# An antibody interface on a gp53-like tail fiber domain

The binder covers two loops and the neighboring strands on the gp53-like C-terminal domain-containing protein of Bacillota, a putative tail fiber protein. One loop mixes aromatic, small and charged residues, while the other runs through two alanines into a strand.

Target sequence: MVYPNTQWGVGGQDNVVKTEVTFPIRFTRLFIANAIDAYWSGSDTPRYFANSVSESNNTKAVFVASDRYAASYYWFALGII

Starting antibody Fv: VH: EVQLVESGGGLVQPGGSLRLSCAASEFTSIVLATSWVRQAPGKGLEWVSVIYLGNVTRYADSVKGRFTISRDSSKNTLYLQMNSLRAEDTAVYYCARDGQPPPDYYWGQGTLVTVSS VL: DIQMTQPPSPLFASVGDRVTITCRASQSIRKSLAWYQQKPGKAPKLLIYKASTLQSGVPSRFSGSGSETEFTLTISSLQPDDFATYYCQQRYSRSYTFGQGTKVEIK

Predicted starting complex, target first:
Amino acid sequence: MVYPNTQWGVGGQDNVVKTEVTFPIRFTRLFIANAIDAYWSGSDTPRYFANSVSESNNTKAVFVASDRYAASYYWFALGII
Amino acid sequence: EVQLVESGGGLVQPGGSLRLSCAASEFTSIVLATSWVRQAPGKGLEWVSVIYLGNVTRYADSVKGRFTISRDSSKNTLYLQMNSLRAEDTAVYYCARDGQPPPDYYWGQGTLVTVSS
Amino acid sequence: DIQMTQPPSPLFASVGDRVTITCRASQSIRKSLAWYQQKPGKAPKLLIYKASTLQSGVPSRFSGSGSETEFTLTISSLQPDDFATYYCQQRYSRSYTFGQGTKVEIK
């Protein structure tokens, strides 16, 4: 039996543009992962993320941020467990 | 309407340790980052450390390896563990909060740390 | 490591003067700059965020301008309550790096 599952959390960026998160539960097939700036509230410069599809897999998502200063971000992933 | 209260300052000898605490009276907004900023007597403001959501931490070079920022989310309390203290660490230490909705830049009243023989 | 530079203190002025305080960043910080006022024995008070947005409760004689690396705080007509030290702070790297401060003193 295959169940769709969403995993999510808070990730951190430590002065590097490329960042990654390890999924709490391994997917059998990852569909999509994305990240959202957890800090931007209209008071400073927003940060954006792109998922590096080629570097992401069933155990992790890799993100490329708009710069190295995002600090915290929310992430989510959807797939089959 | 939110008050931040620092505590744990005092007189300590060089090489000693102190732990500073910062308690919030209430949190009516999401806290994005909480930091320590210090001011030596007669000097300017100096950023010391910050902790973000997800426990991402940063430190000024002058304190890296000696100071540790942490928090206890169950008590809405921020800590600064200061080890291997030096005379140049003498300052008033403020905690400051950055949250939502902006601008949520609240400051405590500070706690004095004196490092002297 | 974003360095913030303010001109040497003090800045001498009289009540009624237009006072301009500058702040320079070592790299572009867009508009992620805050201005604080501090009086002796008190915690800093936020005046301006996002380079030009006035904090609620701050008198309209305060204004901010600039972007990228060059920023100014302007007091259109200095009042007795405005003699204080003023700090810029970059918030672009999501740390709170400050300039050295500019003390406004009575002429």
């Amino acid at each position: 039996m295959v169940y769709p599952n969403t995993q999510w959390g808070v990730g951190g960026q430590d002065n590097v543009v490329k960042t990654e998160v390890t999924f709490p539960i391994r997917f059998t097939r990852l569909f999509i992962a994305n990240a959202i700036d957890a800090y931007w509230s209209g008071s400073d410069t927003p940060r954006y993320f792109a998922n590096s599809v080629s570097e992401s897999n069933n155990t992790k998502a890799v993100f490329v941020a708009s710069d190295r200063y995002a600090a915290s971000y929310y992430w989510f992933a959807l797939g089959i467990i | 309407e939110v008050q931040l209260v620092e505590s744990g300052g005092g007189l300590v000898q060089p090489g000693g340790s102190l732990r500073l605490s910062c308690a919030a009276s209430e949190f009516t907004s999401i806290v994005l980052a909480t930091s320590w900023v210090r001011q030596a007597p007669g000097k300017g403001l100096e950023w010391v450390s910050v902790i973000y959501l997800g426990n991402v931490t940063r430190y000024a070079d002058s304190v890296k390896g000696r100071f540790t920022i942490s928090r206890d989310s169950s008590k809405n309390t921020l800590y600064l563990q200061m080890n291997s203290l030096r005379a140049e660490d003498t300052a008033v230490y403020y905690c400051a909060r950055d949250g939502q909705p902006p601008p949520d830049y609240y400051w405590g009243q500070g706690t004095l740390v004196t490092v002297s023989s | 490591d974003i360095q913030m530079t303010q001109p040497p203190s003090p800045l001498f002025a009289s009540v009624g003067d237009r006072v301009t305080i500058t702040c320079r960043a070592s790299q572009s910080i867009r508009k992620s700059l805050a201005w604080y006022q501090q009086k002796p024995g008190k915690a800093p008070k936020l005046l301006i965020y996002k380079a030009s947005t006035l904090q609620s409760g701050v008198p309209s004689r305060f204004s901010g301008s600039g972007s990228e690396t060059e920023f100014t705080l302007t007091i259109s007509s200095l009042q007795p309550d405005d003699f204080a030290t003023y700090y810029c702070q970059q918030r672009y790297s999501r740390s709170y790096t400050f300039g050295q401060g500019t003390k406004v003193e009575i002429k």

Nothing here is measured: all structures and effects on binding are model predictions. Binder residues are labeled heavy or light and numbered sequentially along each chain, not by an antibody scheme. Each mutant is built on the current lead, the best design up to that point.

## The CDR loops across the site

With heavy Asp98→Pro, light Lys50→Gln and light Arg94→Asn, predicted binding comes out weaker than for the starting design, which remains the current lead. Light Arg94 in CDR-L3 forms salt bridges with target Asp37 and Asp44 and hydrogen-bonds to the target backbone at Thr45 and Ala70. Asparagine merely rests against target Tyr69 and Ala71. Heavy Pro98 loses a hydrogen bond to target Tyr39, light position 50 switches its bond from the backbone of target Gly42 to that of Asp44, and the pose shifts. Losing the arginine is a plausible cause, but it is not tested alone.

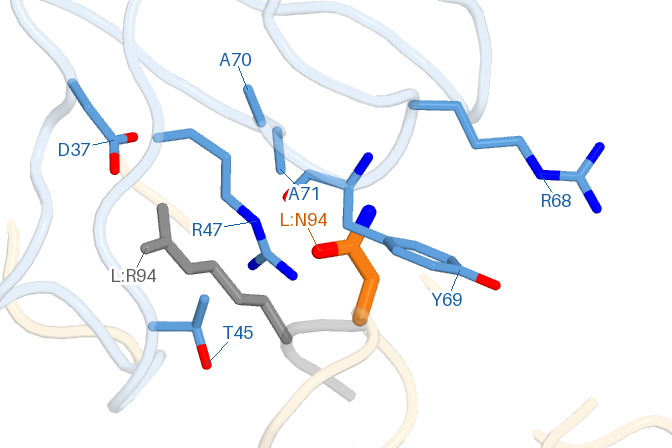
Light Arg94→Asn, with the old side chain gray, the new one orange, and target residues including Asp37, Thr45 and Tyr69 blue. In every panel, a dashed line is a polar contact in that particular model; the description keeps to bonds found in a majority of the models.

Heavy Gly54→Ser, heavy Asp98→Glu and light Ser93→Thr are predicted to render the binder more potent at binding than the current lead. In CDR-H2, heavy Gly54 only grazes target Val10, whereas serine fits against target Ser72 and hydrogen-bonds to it and to the backbone of target Ala71. Heavy Glu98 gives up the bond to target Tyr39, and light Thr93 keeps the contact with target Tyr69. The serine's new bonds offer an explanation, though this mutant cannot separate the three mutations. All three carry forward.

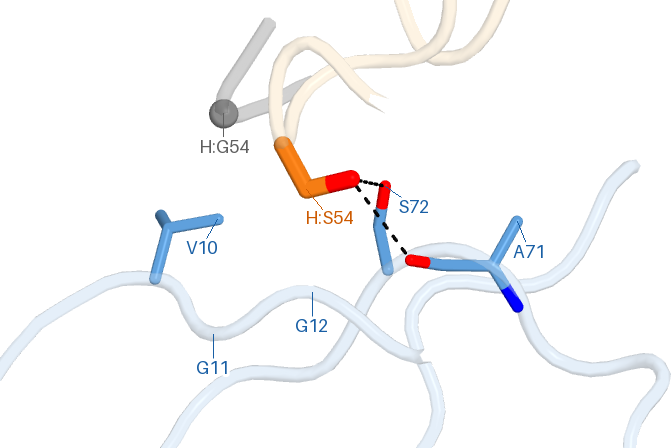
Heavy Gly54→Ser beside target Val10, Ala71 and Ser72.

## Around the target's Asp37–Arg47 loop and Tyr74

Given light Ser32→Asn, the mutant is expected to roughly equal the current lead in binding. This CDR-L1 serine hydrogen-bonds to target Ser43 and Asp44 in the lead. Asparagine still bonds to both and also reaches target Thr45, so either small polar side chain seems to suit this loop. The lead keeps serine.

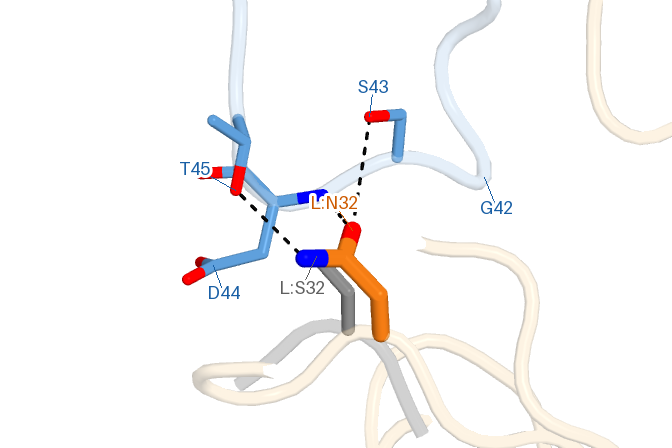
Light Ser32→Asn beside target Ser43, Asp44 and Thr45.

After heavy Leu32→Trp, heavy Arg58→Gly and light Ser32→Ile, the modeled binder holds the target more loosely than the current lead does. The CDR-H1 tryptophan lies against target Ala38, Tyr39 and Tyr74, which leucine hardly reaches. However, heavy Gly58 loses a salt bridge to target Asp14, and light Ile32 loses the bonds to target Ser43 and Asp44. These polar losses may outweigh the added packing, and none of the mutations is kept.

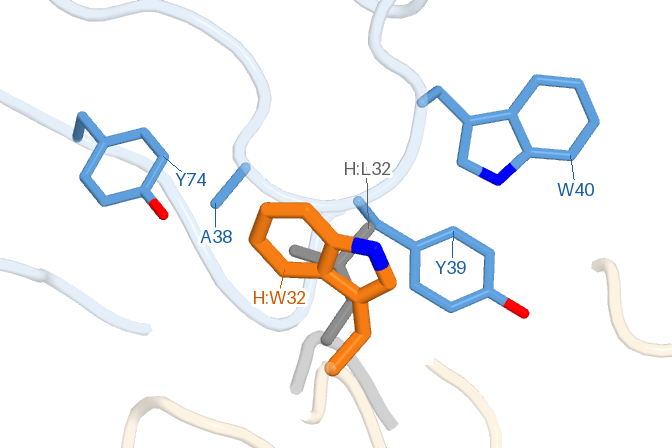
Heavy Leu32→Trp with target Ala38, Tyr39, Trp40 and Tyr74.

The modeled complex suggests that light Tyr49→Arg tightens binding relative to the current lead. Both side chains at this framework position sit against target Gly42, so the direct contact explains little. Elsewhere, light Arg91 gains a salt bridge to target Asp44 and light Ser32 bonds to the backbone of target Thr45, while heavy Arg58 loses its bridge to target Asp14. Extra positive charge may suit a loop bearing two aspartates. This mutant becomes the lead.

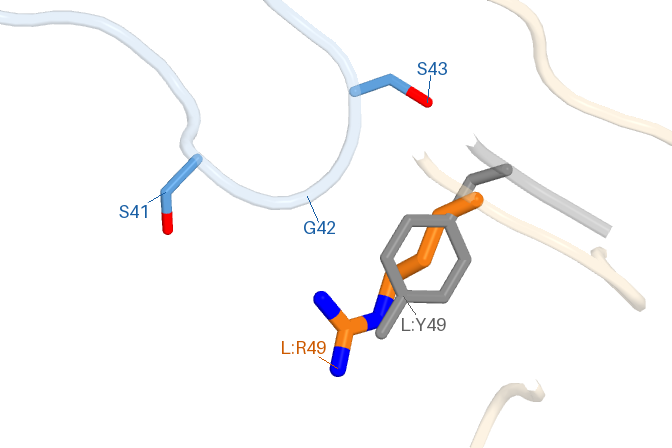
Light Tyr49→Arg beside target Ser41, Gly42 and Ser43.

The heavy Ile30→Thr mutant is predicted to bind less avidly than the current lead and is set aside. Either CDR-H1 side chain only brushes target Tyr74. Light Tyr92 stops packing against target Arg47, but the local contacts do not explain the result.

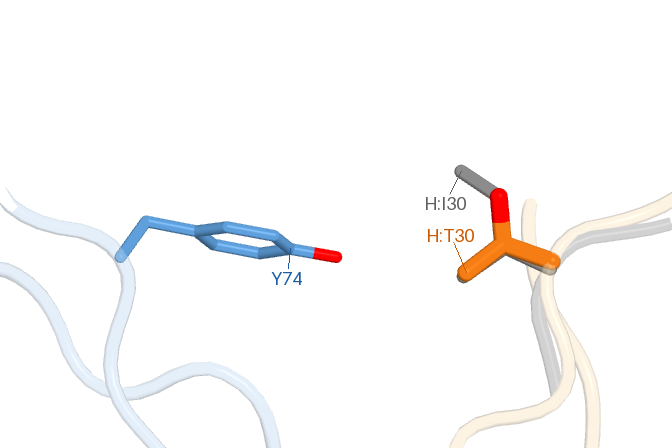
Heavy Ile30→Thr near target Tyr74.

## CDR-H2 and CDR-L3 along target Tyr69–Ser72

With heavy Ser54→Gly, heavy Glu98→Thr and light Thr93→Ser, computed binding comes out far weaker than for the current lead, which stands. Glycine removes the hydrogen bonds to target Ala71 and Ser72, and heavy Thr98 loses glutamate's packing against target Trp40. Light Ser93 still meets target Tyr69. Either heavy-chain loss could contribute.

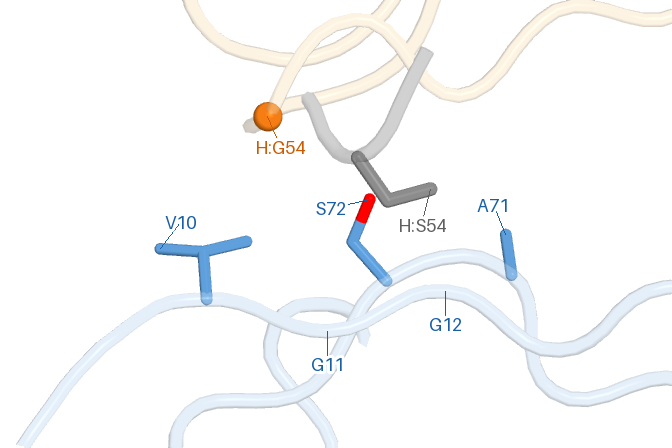
Heavy Ser54→Gly with target Val10, Ala71 and Ser72.

Light Thr93→Tyr is predicted to leave the binder less potent at binding than the current lead, so threonine stays. The contact with target Tyr69 persists, but neighboring light Arg94 loses its salt bridge to target Asp37 and its packing against target Tyr39. The larger ring may disturb how CDR-L3 presents that arginine.

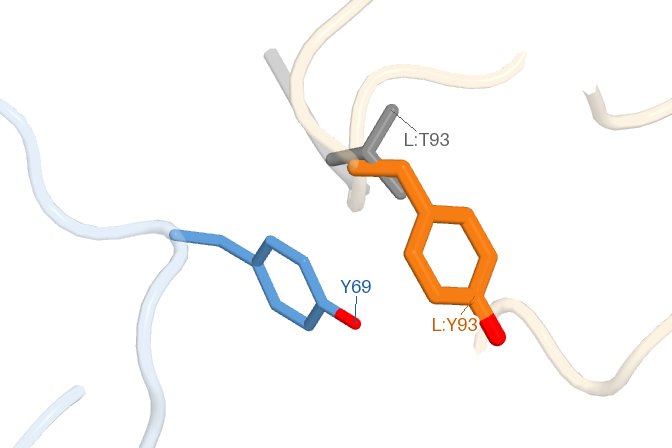
Light Thr93→Tyr beside target Tyr69.

Given heavy Ser54→Gly alone, the mutant is expected to fall far short of the current lead in binding. The bonds to target Ala71 and Ser72 disappear again, and light Arg91 loses its salt bridge to target Asp44. This isolates the serine as important, probably because its hydroxyl fastens CDR-H2 to the start of the target strand. The lead retains it.

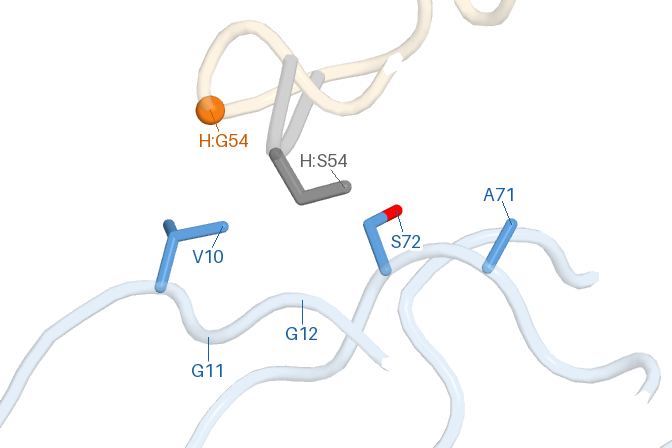
Heavy Ser54→Gly near target Val10, Gly11, Gly12, Ala71 and Ser72.

After heavy Ser54→Tyr, the binder is predicted to hold on far more loosely than the current lead does, and the mutation is dropped. Tyrosine leans on target Val10 but makes none of serine's hydrogen bonds. Its hydroxyl presumably sits too far from the backbone to substitute.

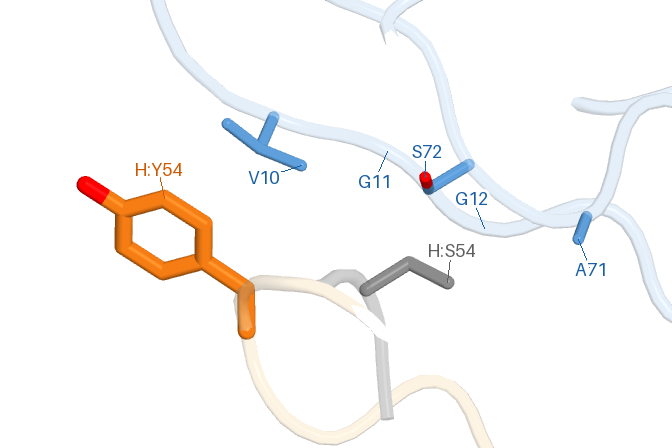
Heavy Ser54→Tyr with target Val10, Ala71 and Ser72.

Modeling suggests that heavy Ser54→Asp greatly loosens binding versus the current lead, which is unchanged. The binder cannot be placed reliably, so its new contacts are unknown. Aspartate is charged and cannot donate a side-chain hydrogen bond as serine does, which may make it a poor partner for the target backbone.

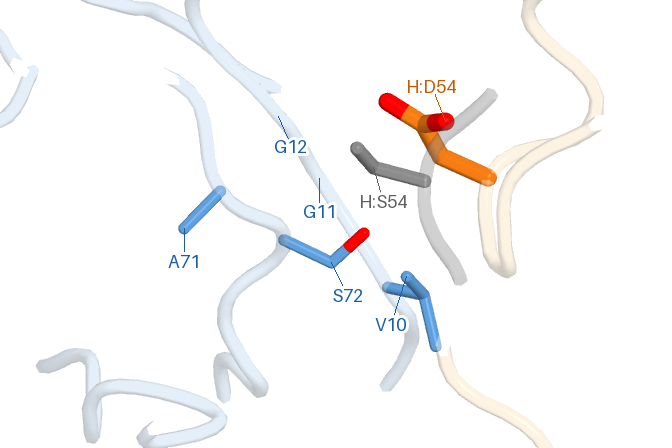
Heavy Ser54→Asp with target Val10, Ala71 and Ser72.

The heavy Tyr52→Gly mutant is expected to bind far less avidly than the current lead and is not kept. The ring covers target Ala71, whereas glycine scarcely reaches target Ser72. Heavy Ser54 also trades its bond to the backbone of target Ala71 for one to target Gly11. The tyrosine may therefore both supply packing and position the serine.

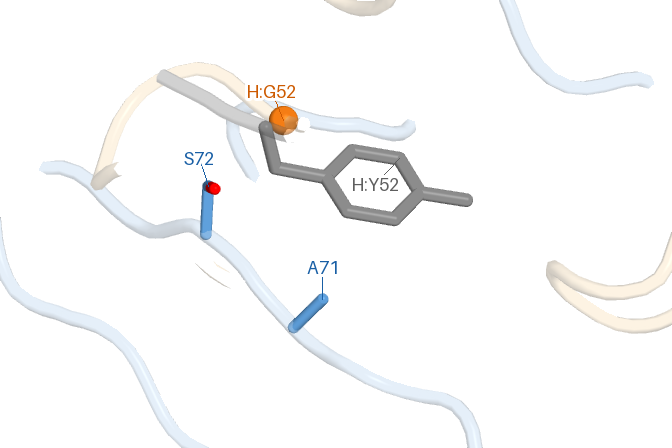
Heavy Tyr52→Gly beside target Ala71 and Ser72.

## Around the target's aromatic residues

With heavy Tyr105→Asp, predicted binding comes out weaker than for the current lead, so tyrosine stays. This CDR-H3 ring rests against target Trp40, while aspartate finds no lasting contact. A short, charged side chain is probably a poor match for the indole surface.

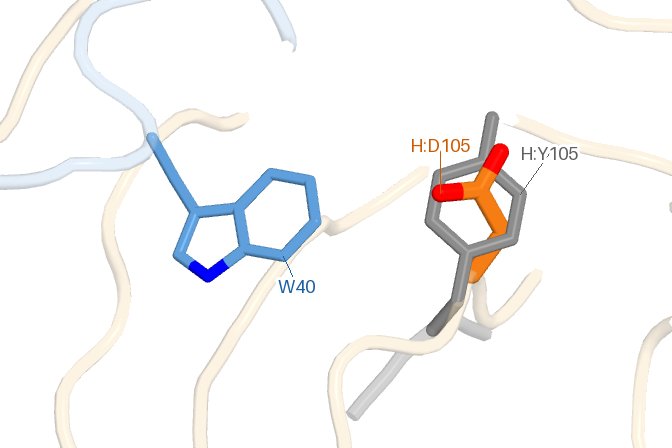
Heavy Tyr105→Asp beside target Trp40.

Light Thr93→Pro is predicted to render the binder far less potent at binding than the current lead and is discarded. Proline still touches target Tyr69, but light Arg91 loses its bridge to target Asp44, and light Ser32 its bond to the backbone of target Thr45. Proline's restricted backbone may alter how the light chain sits.

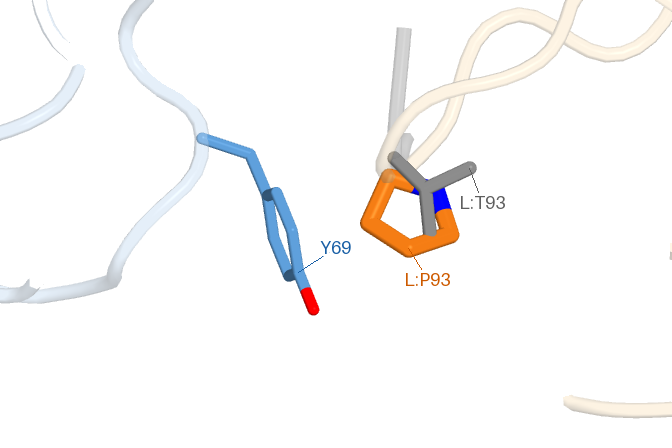
Light Thr93→Pro beside target Tyr69.

Given heavy Tyr52→Asp, heavy Leu53→Trp and heavy Gln100→Leu, the mutant is expected to fall far short of the current lead in binding, and it goes no further. In the lead, heavy Tyr52 covers target Ala71, heavy Leu53 nestles against target Val10 and Tyr74, and heavy Gln100 skims target Tyr39. The mutant yields no trustworthy complex. Losing the tyrosine fits the earlier glycine result, but the three effects cannot be separated.

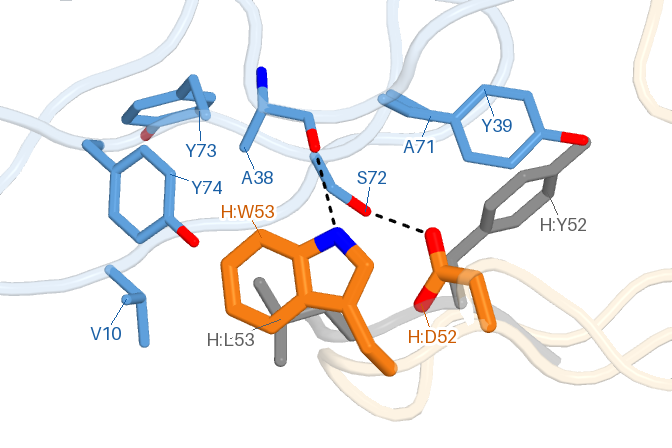
Heavy Leu53→Trp and Tyr52→Asp with target Val10, Tyr39, Ala71 and Tyr74.

After light Ile29→Leu, light Arg49→Ile and light Tyr96→Lys, the modeled binder grips more loosely than the current lead does. Light Lys96 gains packing and a hydrogen bond with target Tyr39, and light position 29 stays peripheral. Light Ile49 loses the contact with target Gly42, and light Ser32 its bonds to target Thr45. Removing the arginine may contribute, though it is not isolated here. The lead stands.

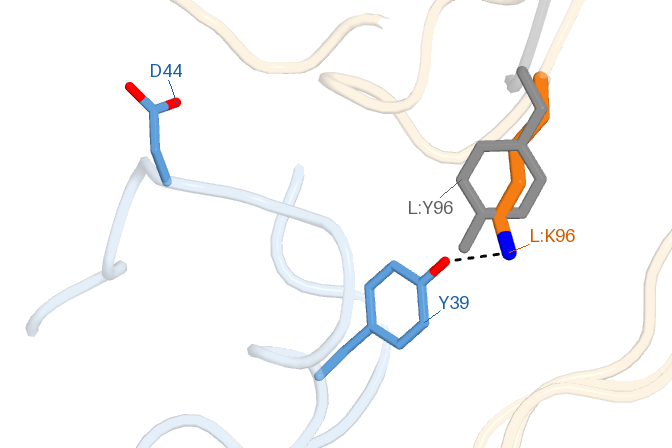
Light Tyr96→Lys with target Tyr39 and Asp44.

## The whole interface

The best design carries heavy Gly54→Ser, heavy Asp98→Glu, light Tyr49→Arg and light Ser93→Thr. It is predicted to bind far better than the start, with a confidently modeled interface.

Final sequence: VH: EVQLVESGGGLVQPGGSLRLSCAASEFTSIVLATSWVRQAPGKGLEWVSVIYLSNVTRYADSVKGRFTISRDSSKNTLYLQMNSLRAEDTAVYYCAREGQPPPDYYWGQGTLVTVSS VL: DIQMTQPPSPLFASVGDRVTITCRASQSIRKSLAWYQQKPGKAPKLLIRKASTLQSGVPSRFSGSGSETEFTLTISSLQPDDFATYYCQQRYTRSYTFGQGTKVEIK

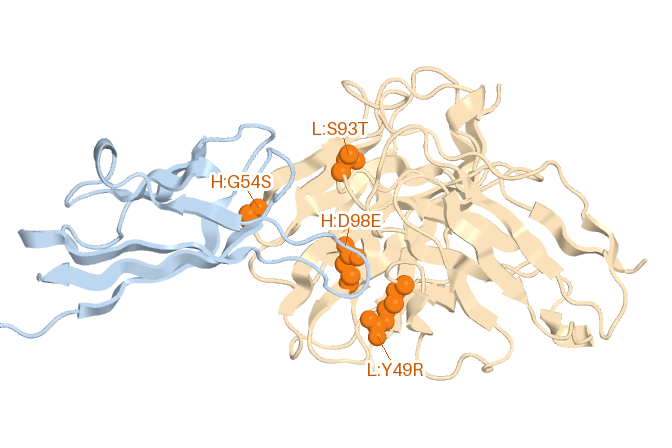
The final complex, with the target pale blue, the binder pale orange and side chains that differ from the start as orange spheres.

The predictions favor a small hydrogen-bond donor, serine, at heavy 54 against target Ala71 and Ser72, supported by the ring of heavy Tyr52. They also favor heavy Tyr105 against target Trp40, and arginine at light 49 beside target Gly42. Light Arg91 and Arg94 supply salt bridges to the target's loop aspartates, although neither is tested alone. Light 32 accepts serine or asparagine, and light 93 does better with threonine than with tyrosine or proline.

They disfavor glycine, tyrosine or aspartate at heavy 54 and removal of the ring at heavy 52 or 105. Combinations that add packing while giving up existing polar contacts with target Asp44 or Thr45 also tend to fare worse.